Tuning an antibody Fv against a Tn3 family transposase

The surface that this antibody covers lies mostly near the N-terminus of its target, a Tn3 family transposase from Burkholderiaceae. Loops and short helical stretches present a mix of aromatic, polar and acidic side chains, with a later helix at the edge. All structures and outcomes here come from computation, and none from experimental measurement.

Target sequence: MEHWQLAYLGMRQIPDELNEFELATFFTFSRKERGLIDARRTDLYRLGVGLHIGFVRMTGRTLDAYKQIPKALWSHLSEQLGVDPPGLGTLRSLYGRRTDTLVDHQMLAYQVLGFRPMTEHQRRYVLRWLKEHLSGRPERGQLLHELKRWPYEHRILIAHDRLLKRLIVQGRPGRRSRADRYAGTRLWRIDAG

Starting Fv: VH: EVQLVESGGGLVQPGGSLRLSCAASGFTYSGPGMHWVRQAPGKGLEWVASILNDGSLKYYADSVKGRFTISADTSKNTAYLQMNSLRAEDTAVYYCARPLFGGAFKYWGQGTLVTVSS VL: DIQMTQSPSSLSASVGDRVTITCRASQSISSSLAWYQQKPGKAPKLLIYSASTLQSGVPSRFSGSRSGTDFTLTISSLQPEDFATYYCQQYNSLSFTFGQGTKVEIK

Structure prediction before any mutation:
Amino acid sequence: MEHWQLAYLGMRQIPDELNEFELATFFTFSRKERGLIDARRTDLYRLGVGLHIGFVRMTGRTLDAYKQIPKALWSHLSEQLGVDPPGLGTLRSLYGRRTDTLVDHQMLAYQVLGFRPMTEHQRRYVLRWLKEHLSGRPERGQLLHELKRWPYEHRILIAHDRLLKRLIVQGRPGRRSRADRYAGTRLWRIDAG
Amino acid sequence: EVQLVESGGGLVQPGGSLRLSCAASGFTYSGPGMHWVRQAPGKGLEWVASILNDGSLKYYADSVKGRFTISADTSKNTAYLQMNSLRAEDTAVYYCARPLFGGAFKYWGQGTLVTVSS
Amino acid sequence: DIQMTQSPSSLSASVGDRVTITCRASQSISSSLAWYQQKPGKAPKLLIYSASTLQSGVPSRFSGSRSGTDFTLTISSLQPEDFATYYCQQYNSLSFTFGQGTKVEIK
């Protein structure tokens, strides 16, 4: 099943080029999102938070790869927010000096969108789901699509590719650790809140 | 499964008005929005209007600016096209469409015919 | 607005023929181009997006390519169900524009 965002889900970097539709869809902010952005103390912080919000909306992941940002995106953000854009080097310098600021901007972005990091319970649920579906016939590519689509639909941040691949390996039929995954309870299910 | 169903087409005199509806099912209204594309008899496709996000972003082709208004009721999963001051050249089948990737339209309704004639 | 110039306007072909349709953008649109097939009385059907990515469920005889601002839809071996009108569409701009169409008819 195709999802209109599937080509974006799980991206690690901002694409080199974004067209007007992508900018409008992912990097144009609601009143609530503008309230959060406008509450930042400086134009650089406002631009930074906006960038992170759009990236989470587009990809379902937090933005770590902030060093390459297309000019069209930076211009779009600056025009929308009514700020003079600083050079992109100033954003790199800010996050390089202030790792806590990078983490804060990442957190503000996914929280305003209602996203949460994957919990250990959700990770175990995903592993059980994989074991059930690997005994069927799904290709690895189909499994990777579901491991991106399902978290996004439930407002769960999509795990790094390395973890997703590890979960797929752990979910393959094997002799180890099968007994310790059964508790006879609802620990494997969560209600999305 | 995604379905789009247009309604509200018909015969109207020049200067008249019509309101088209696009009822959507199989997805939650949000994100890439809803778009209207029209096709005059024997002619090609022409984009008319778009409504994006939570309904806050609206765009119109120059040929319809000031006469047509796009809107949405997200609780009913329905988009609308209010067409005023209709002209003979607005005669067309009107499709609603929803994009897949970027702005490529994967989902289309069946179309509703609007005829503007005296 | 970005003009999409599509050629030819029509062509006649036989089953089994290789068919090529071209579309030229008046300015750079990157790879933000889609191809559609439309049969009489029906809505358009998406064939290709991102210039060359085949939509799910579309036969592999369809392909798309890009060279600068020139885009090509190719049908490697025309089938009876492929007689239709084909449109390109740019989506680099929110003012979406379509080519005028290419009608593929039985020879």

Numbering is sequential along each chain, with no antibody scheme applied. Binder residues carry the label VH or VL, and all others belong to the target.

In the starting model, VH Pro32 and VH Leu100 touch Trp4, VH Phe101 rests on Ala7 and Tyr8, and VH Pro99 and VL Leu94 meet Phe21. VH CDR-H2 lies along Ala24 and Thr28, while VL forms hydrogen bonds with Glu17, Asn19 and Glu20. Each design is built from the best so far, called the incumbent, and compared with it.

1. With VH F101I in CDR-H3, the design ranks lower. VH Phe101 lies against Ala7 and Tyr8, whereas the isoleucine version yields no reliable model of the complex. Isoleucine is hydrophobic too, but its branched shape probably cannot replace a flat ring. The starting design remains the incumbent.

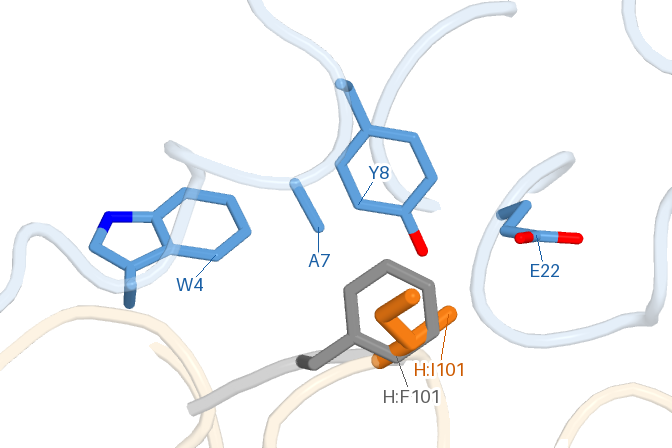
VH F101I near Trp4, Ala7, Tyr8 and Glu22, with the old side chain gray, the new one orange and target residues blue. In every panel, a dashed line is a polar contact in that particular model; the text counts only contacts that most of the models share.

2. Pairing VH S56R in CDR-H2 with VH G102D in CDR-H3 gives a design that ranks higher. VH Ser56 has no lasting contact, but the longer arginine donates a hydrogen bond to the Phe29 backbone and leans on target Ser30. VH Gly102 only grazes Tyr8 and Phe21, while the aspartate's backbone bonds to Asn19. VH Leu52 also gains contact with Phe21, and VH Phe101 a backbone bond to Trp4. Both swaps are carried forward, though their contributions cannot be separated.

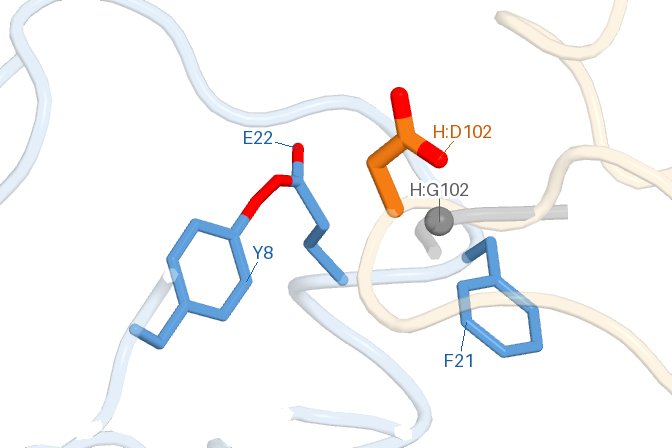
VH G102D beside target Tyr8, Phe21 and Glu22.

3. VH F101K ranks far lower and is dropped. The incumbent's ring touches Trp4, Gln5, Ala7 and Tyr8, and with lysine no dependable binding arrangement emerges. A flexible, charged chain seems a poor substitute for an aromatic face on this largely nonpolar patch.

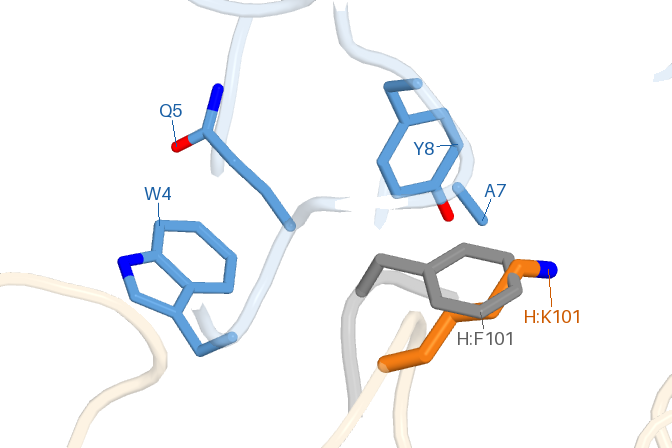
VH F101K with target Trp4, Gln5, Ala7 and Tyr8.

4. The design combining VH L57A and VL L94K also ranks far lower. VH Leu57 covers Ala24 and target Thr28, and VL Leu94, in CDR-L3, covers Glu20 and Phe21. After the swaps, the Fv cannot be placed with confidence. Alanine removes hydrophobic surface and lysine brings charge near a ring, so either could be responsible. Both leucines stay.

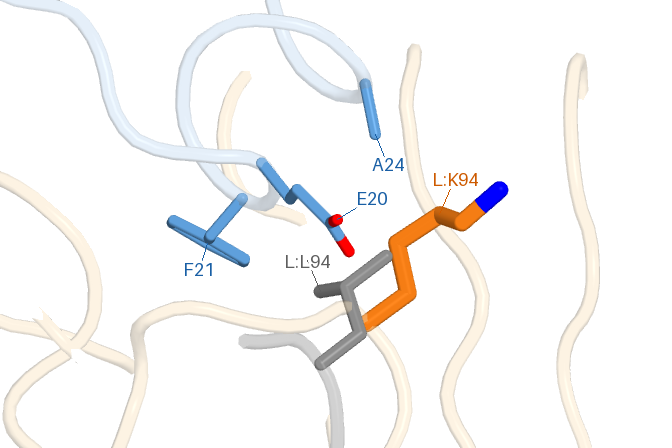
VL L94K near target Glu20, Phe21 and Ala24.

5. VL S32W, in CDR-L1, ranks higher and becomes the incumbent. The serine's hydrogen bond to Asn19 gives way to an indole lying across Glu17, Leu18 and Asn19, and VH Thr28 picks up contact with His3. Broad coverage of this loop appears to be worth more than one small polar contact.

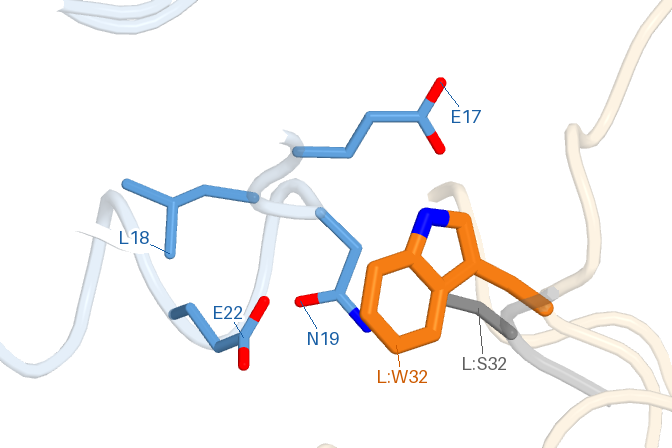
VL S32W alongside target Glu17, Leu18, Asn19 and Glu22.

6. VH S30G, in CDR-H1, leaves the ranking about level. Serine and glycine both merely brush Trp4, so the hydroxyl seems to contribute little. VH Thr28 loses its contact with His3 at no evident cost. The incumbent stands.

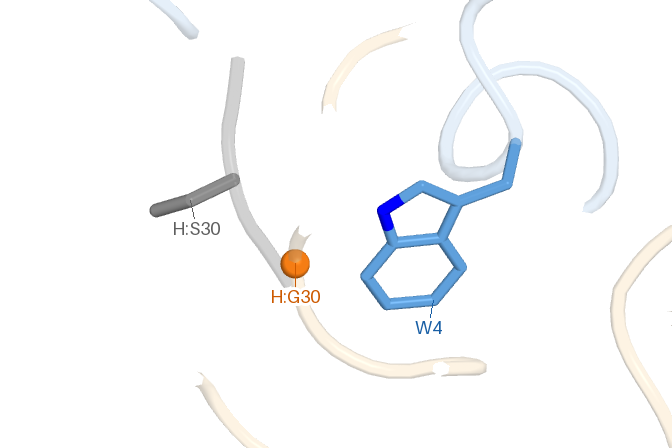
VH S30G next to target Trp4.

7. The neighboring swap, VH Y29H, likewise ranks about the same and is not kept. VH Tyr29 nestles against His3, Trp4 and Tyr152, while the smaller histidine only skims Trp4, Tyr152 and Glu153. The contact between VH Thr28 and His3 goes too. This edge of the interface apparently tolerates looser packing.

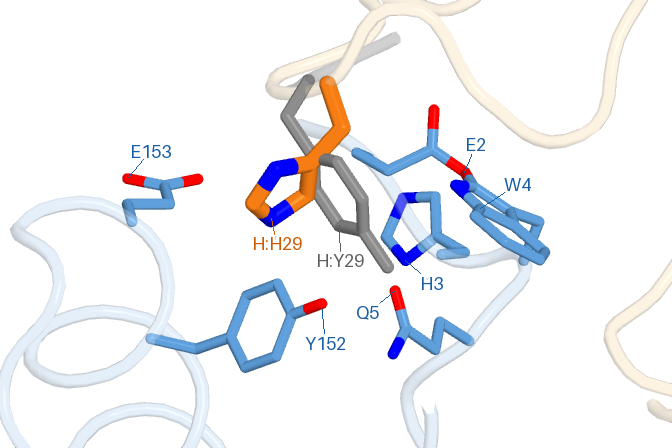
VH Y29H among target Glu2, His3, Trp4, Gln5, Tyr152 and Glu153.

8. VH F101W brings no clear change in rank. Tryptophan keeps the contacts with Trp4, Ala7 and Tyr8 and adds Gln5, although a backbone bond to Tyr8 and the contact of VH Thr28 with His3 disappear. Set beside isoleucine and lysine, it suggests that this position needs an aromatic ring but gains nothing from a larger one. Phenylalanine is retained.

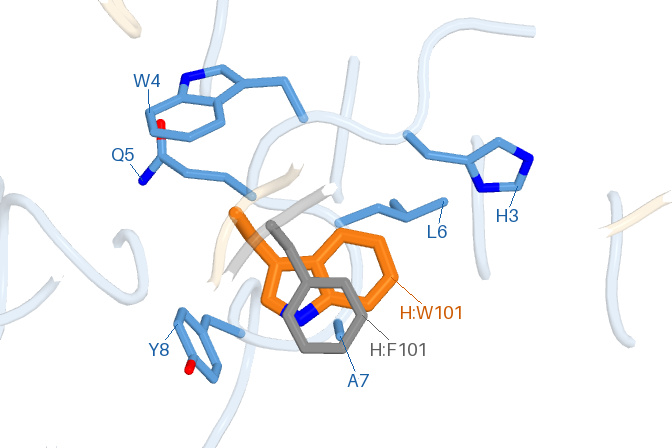
VH F101W with the target stretch from His3 to Tyr8.

9. Together, VH L52E and VH Y107A rank far lower and are discarded. In the incumbent, VH Leu52 presses on Phe21 and VH Tyr107 hydrogen bonds to Glu2; the new design has no trustworthy bound structure. Burying a carboxylate against Phe21 is plausibly costly, but the loss of the tyrosine may matter as well.

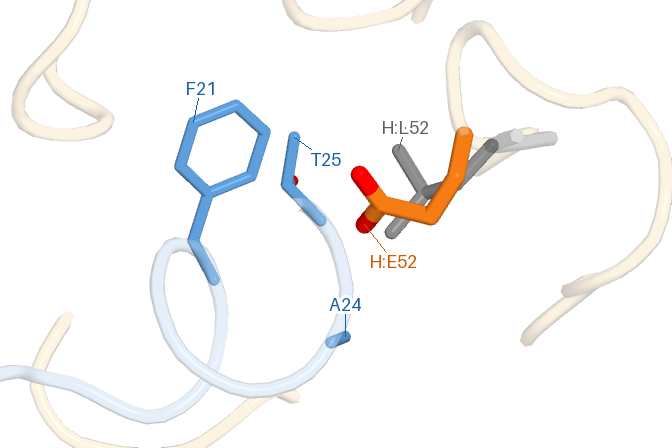
VH L52E, overlaid on the incumbent's structure, near target Phe21, Ala24 and Thr25.

10. VH P99F with VH F101W ranks far lower. VH Phe99 still touches Phe21, as the proline does, but VH Trp101 leaves Ala7 and reaches Phe21, Thr25 and Phe26. VH Asp102 loses its bond to Asn19, and VH Thr28 releases Met1 and His3. Since the tryptophan alone is neutral, the likely cause is the bulk of VH Phe99, by itself or crowding the second ring. Neither swap is kept.

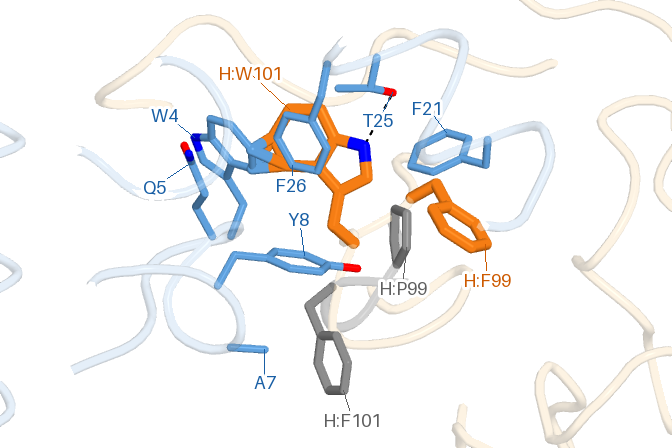
VH P99F and F101W with target Trp4, Gln5, Ala7, Tyr8, Phe21, Thr25 and Phe26.

11. A design carrying VH R56G and VH D102P falls far below the incumbent. VH Arg56 bonds to the backbone of target Thr28 and Phe29, despite the like charge of target Arg57 nearby, and glycine holds nothing there. Proline, which lacks an amide hydrogen, loses the backbone bond to Asn19 and only grazes Tyr8, Asn19 and Glu22. Contacts with Met1, His3 and Ala7 also vanish. Either swap could explain the drop, and both are rejected.

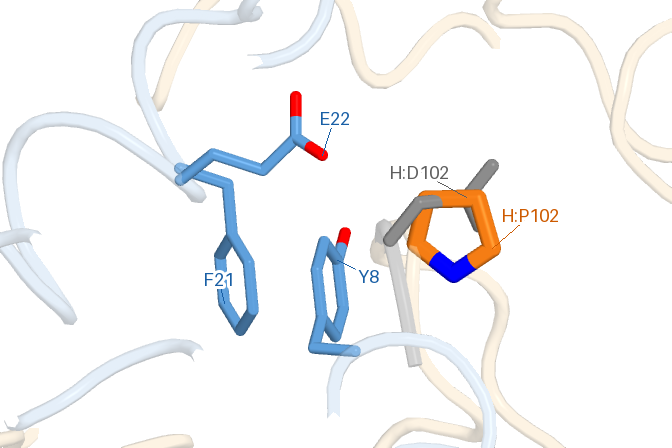
VH D102P beside target Tyr8, Phe21 and Glu22.

12. VH P99V combined with VL W32F ranks higher, and both enter the incumbent. Valine keeps the contact with Phe21, and phenylalanine covers Glu17, Leu18 and Asn19 as tryptophan does. VH Asp102 now rests against Glu22, although their charges should repel. A subtly better fit is possible, but the contacts neither explain the gain nor assign it to one swap.

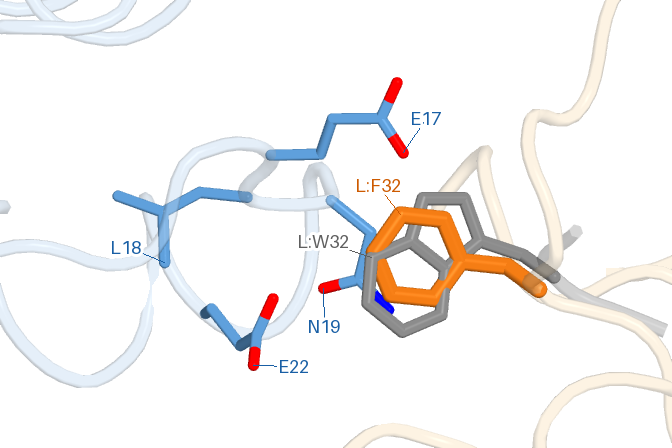
VL W32F alongside target Glu17, Leu18, Asn19 and Glu22.

13. With VH P32L and VL N92K, the design ranks lower and is set aside. The leucine keeps the proline's contact with Trp4 and adds Phe21, while the lysine preserves the backbone bond to Glu20. Elsewhere, VH Tyr29 parts from Tyr152 and VH Tyr107 from Glu2. Replacing a rigid proline may shift CDR-H1, though the lysine cannot be ruled out.

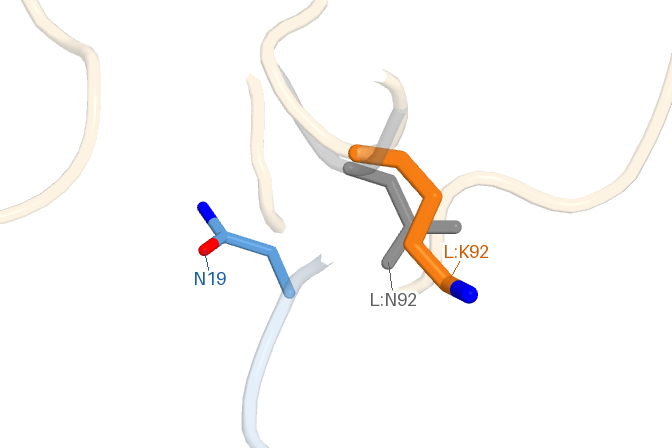
VL N92K near target Asn19.

14. The pair VL F32V and VL L94Y ranks far lower, so the incumbent holds. No convincing complex remains to preserve the contacts of VL Phe32 with Glu17 through Asn19, or of VL Leu94 with Glu20 and Phe21. Valine offers less surface, and tyrosine may be too large for its space. Earlier designs dock with a small serine at VL 32, which casts some suspicion on the tyrosine.

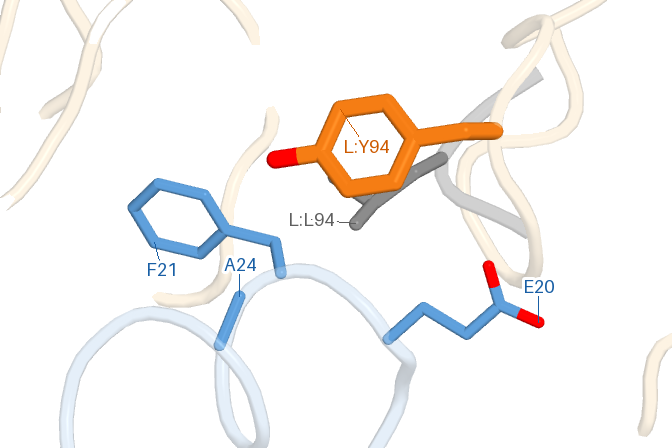
VL L94Y near target Glu20, Phe21 and Ala24.

15. Swapping in VH G103I and VL S30P puts the design far lower in rank. VH Gly103 lightly touches Phe21, but isoleucine finds no stable partner. Proline trades the hydrogen bond from VL Ser30 to Glu17 for simple packing. CDR-H3 gains contacts with Trp4 and Phe21, while CDR-H1 loses some with Met1, His3 and Tyr152. The lost bond or a reshaped CDR-H3 could be the cause, and neither swap survives.

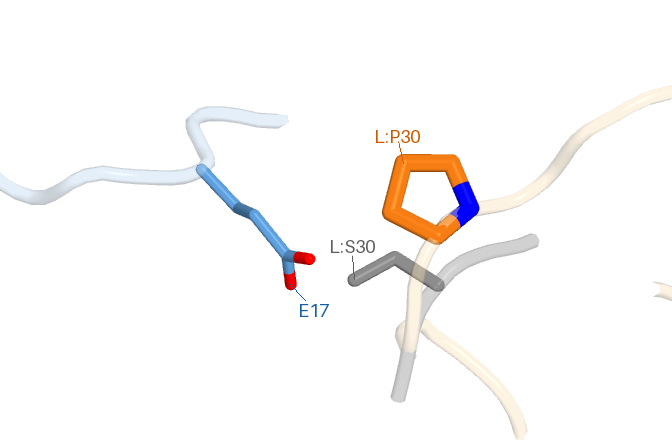
VL S30P next to target Glu17.

16. VH T28E with VH N53T ranks roughly even with the incumbent, which stays. The glutamate still touches Met1, but gives up the threonine's bond to His3 and sits near the like-charged Glu153. VH Thr53 packs against Thr25 in place of the asparagine's bond to the Ala24 backbone. VH Tyr29 loses Tyr152, and VH Arg56 its bond to Phe29. These contacts seem dispensable, unless the new packing offsets their loss.

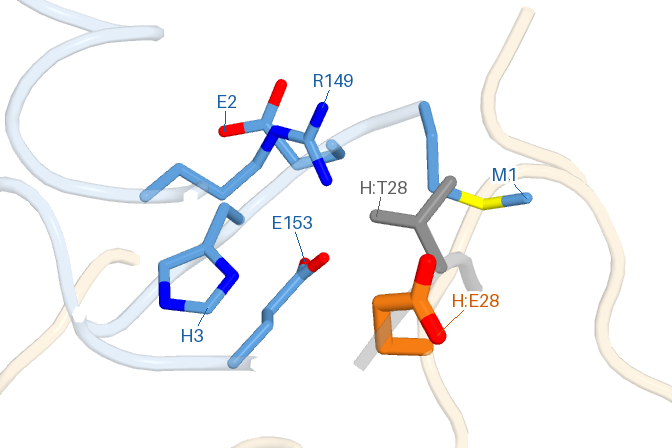
VH T28E among target Met1, Glu2, His3, Arg149 and Glu153.

17. VH R56S and VH D102G, which restore the starting residues, rank far lower and are not adopted. Serine loses the arginine's hold on target Thr28, Phe29 and Ser30. Glycine gives up contact with Glu22, yet its backbone bonds to both Asn19 and Tyr8. Contacts with Met1, His3 and Ala24 also lapse. Because the Asn19 bond persists without aspartate, the arginine may be the greater loss, though no design isolates it.

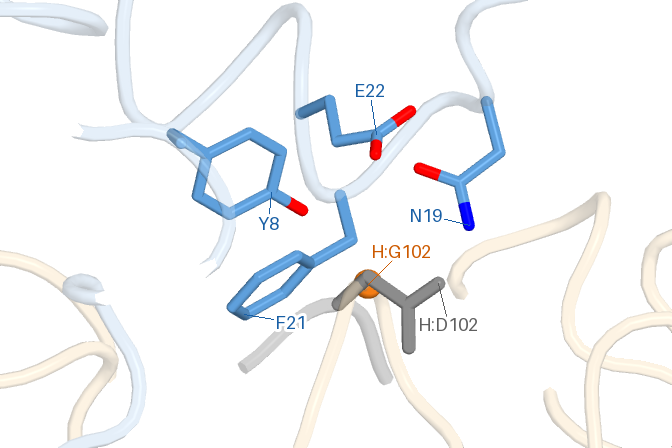
VH D102G beside target Tyr8, Asn19, Phe21 and Glu22.

The best design overall is design 12, which carries VH S56R, P99V and G102D together with VL S32F. It ranks far higher than the start and has a confidently predicted interface, although real binding remains untested.

Final Fv: VH: EVQLVESGGGLVQPGGSLRLSCAASGFTYSGPGMHWVRQAPGKGLEWVASILNDGRLKYYADSVKGRFTISADTSKNTAYLQMNSLRAEDTAVYYCARVLFDGAFKYWGQGTLVTVSS VL: DIQMTQSPSSLSASVGDRVTITCRASQSISSFLAWYQQKPGKAPKLLIYSASTLQSGVPSRFSGSRSGTDFTLTISSLQPEDFATYYCQQYNSLSFTFGQGTKVEIK

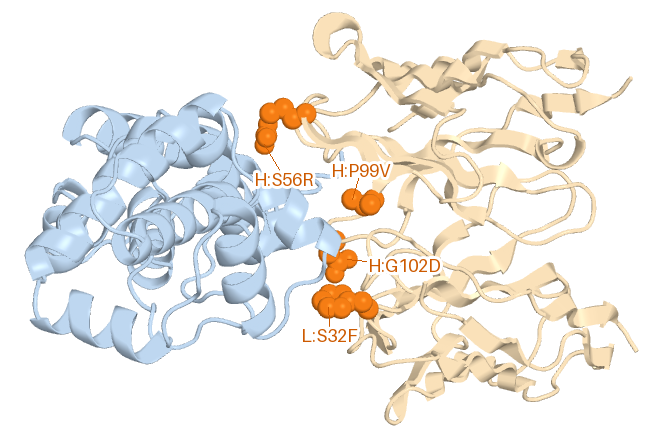
The final complex, with the target pale blue, the binder pale orange and side chains that differ from the start as orange spheres.

For this target, the predictions favor aromatic rings at two places: phenylalanine or tryptophan at VH 101 against Ala7 and Tyr8, and at VL 32 across Glu17, Leu18 and Asn19. Around Phe21 they favor modest hydrophobic side chains, namely VH Leu52, VH Val99 and VL Leu94, with VH Leu57 covering Ala24 and target Thr28. Polar contacts complete the site. VH Arg56 reaches the backbone of target Thr28 and Phe29, VL Ser30 bonds to Glu17, and the backbones of VH Asp102 and VL CDR-L3 engage Asn19 and Glu20.

The predictions argue against isoleucine or lysine at VH 101. With less certainty, because these swaps come in pairs, they also disfavor charge or extra bulk around Phe21, removal of VH Arg56 and VH Asp102, and replacement of VH Pro32 or VH Gly103. VH positions 28 to 30 and 53 appear more forgiving, though none of the swaps tried there improves predicted binding.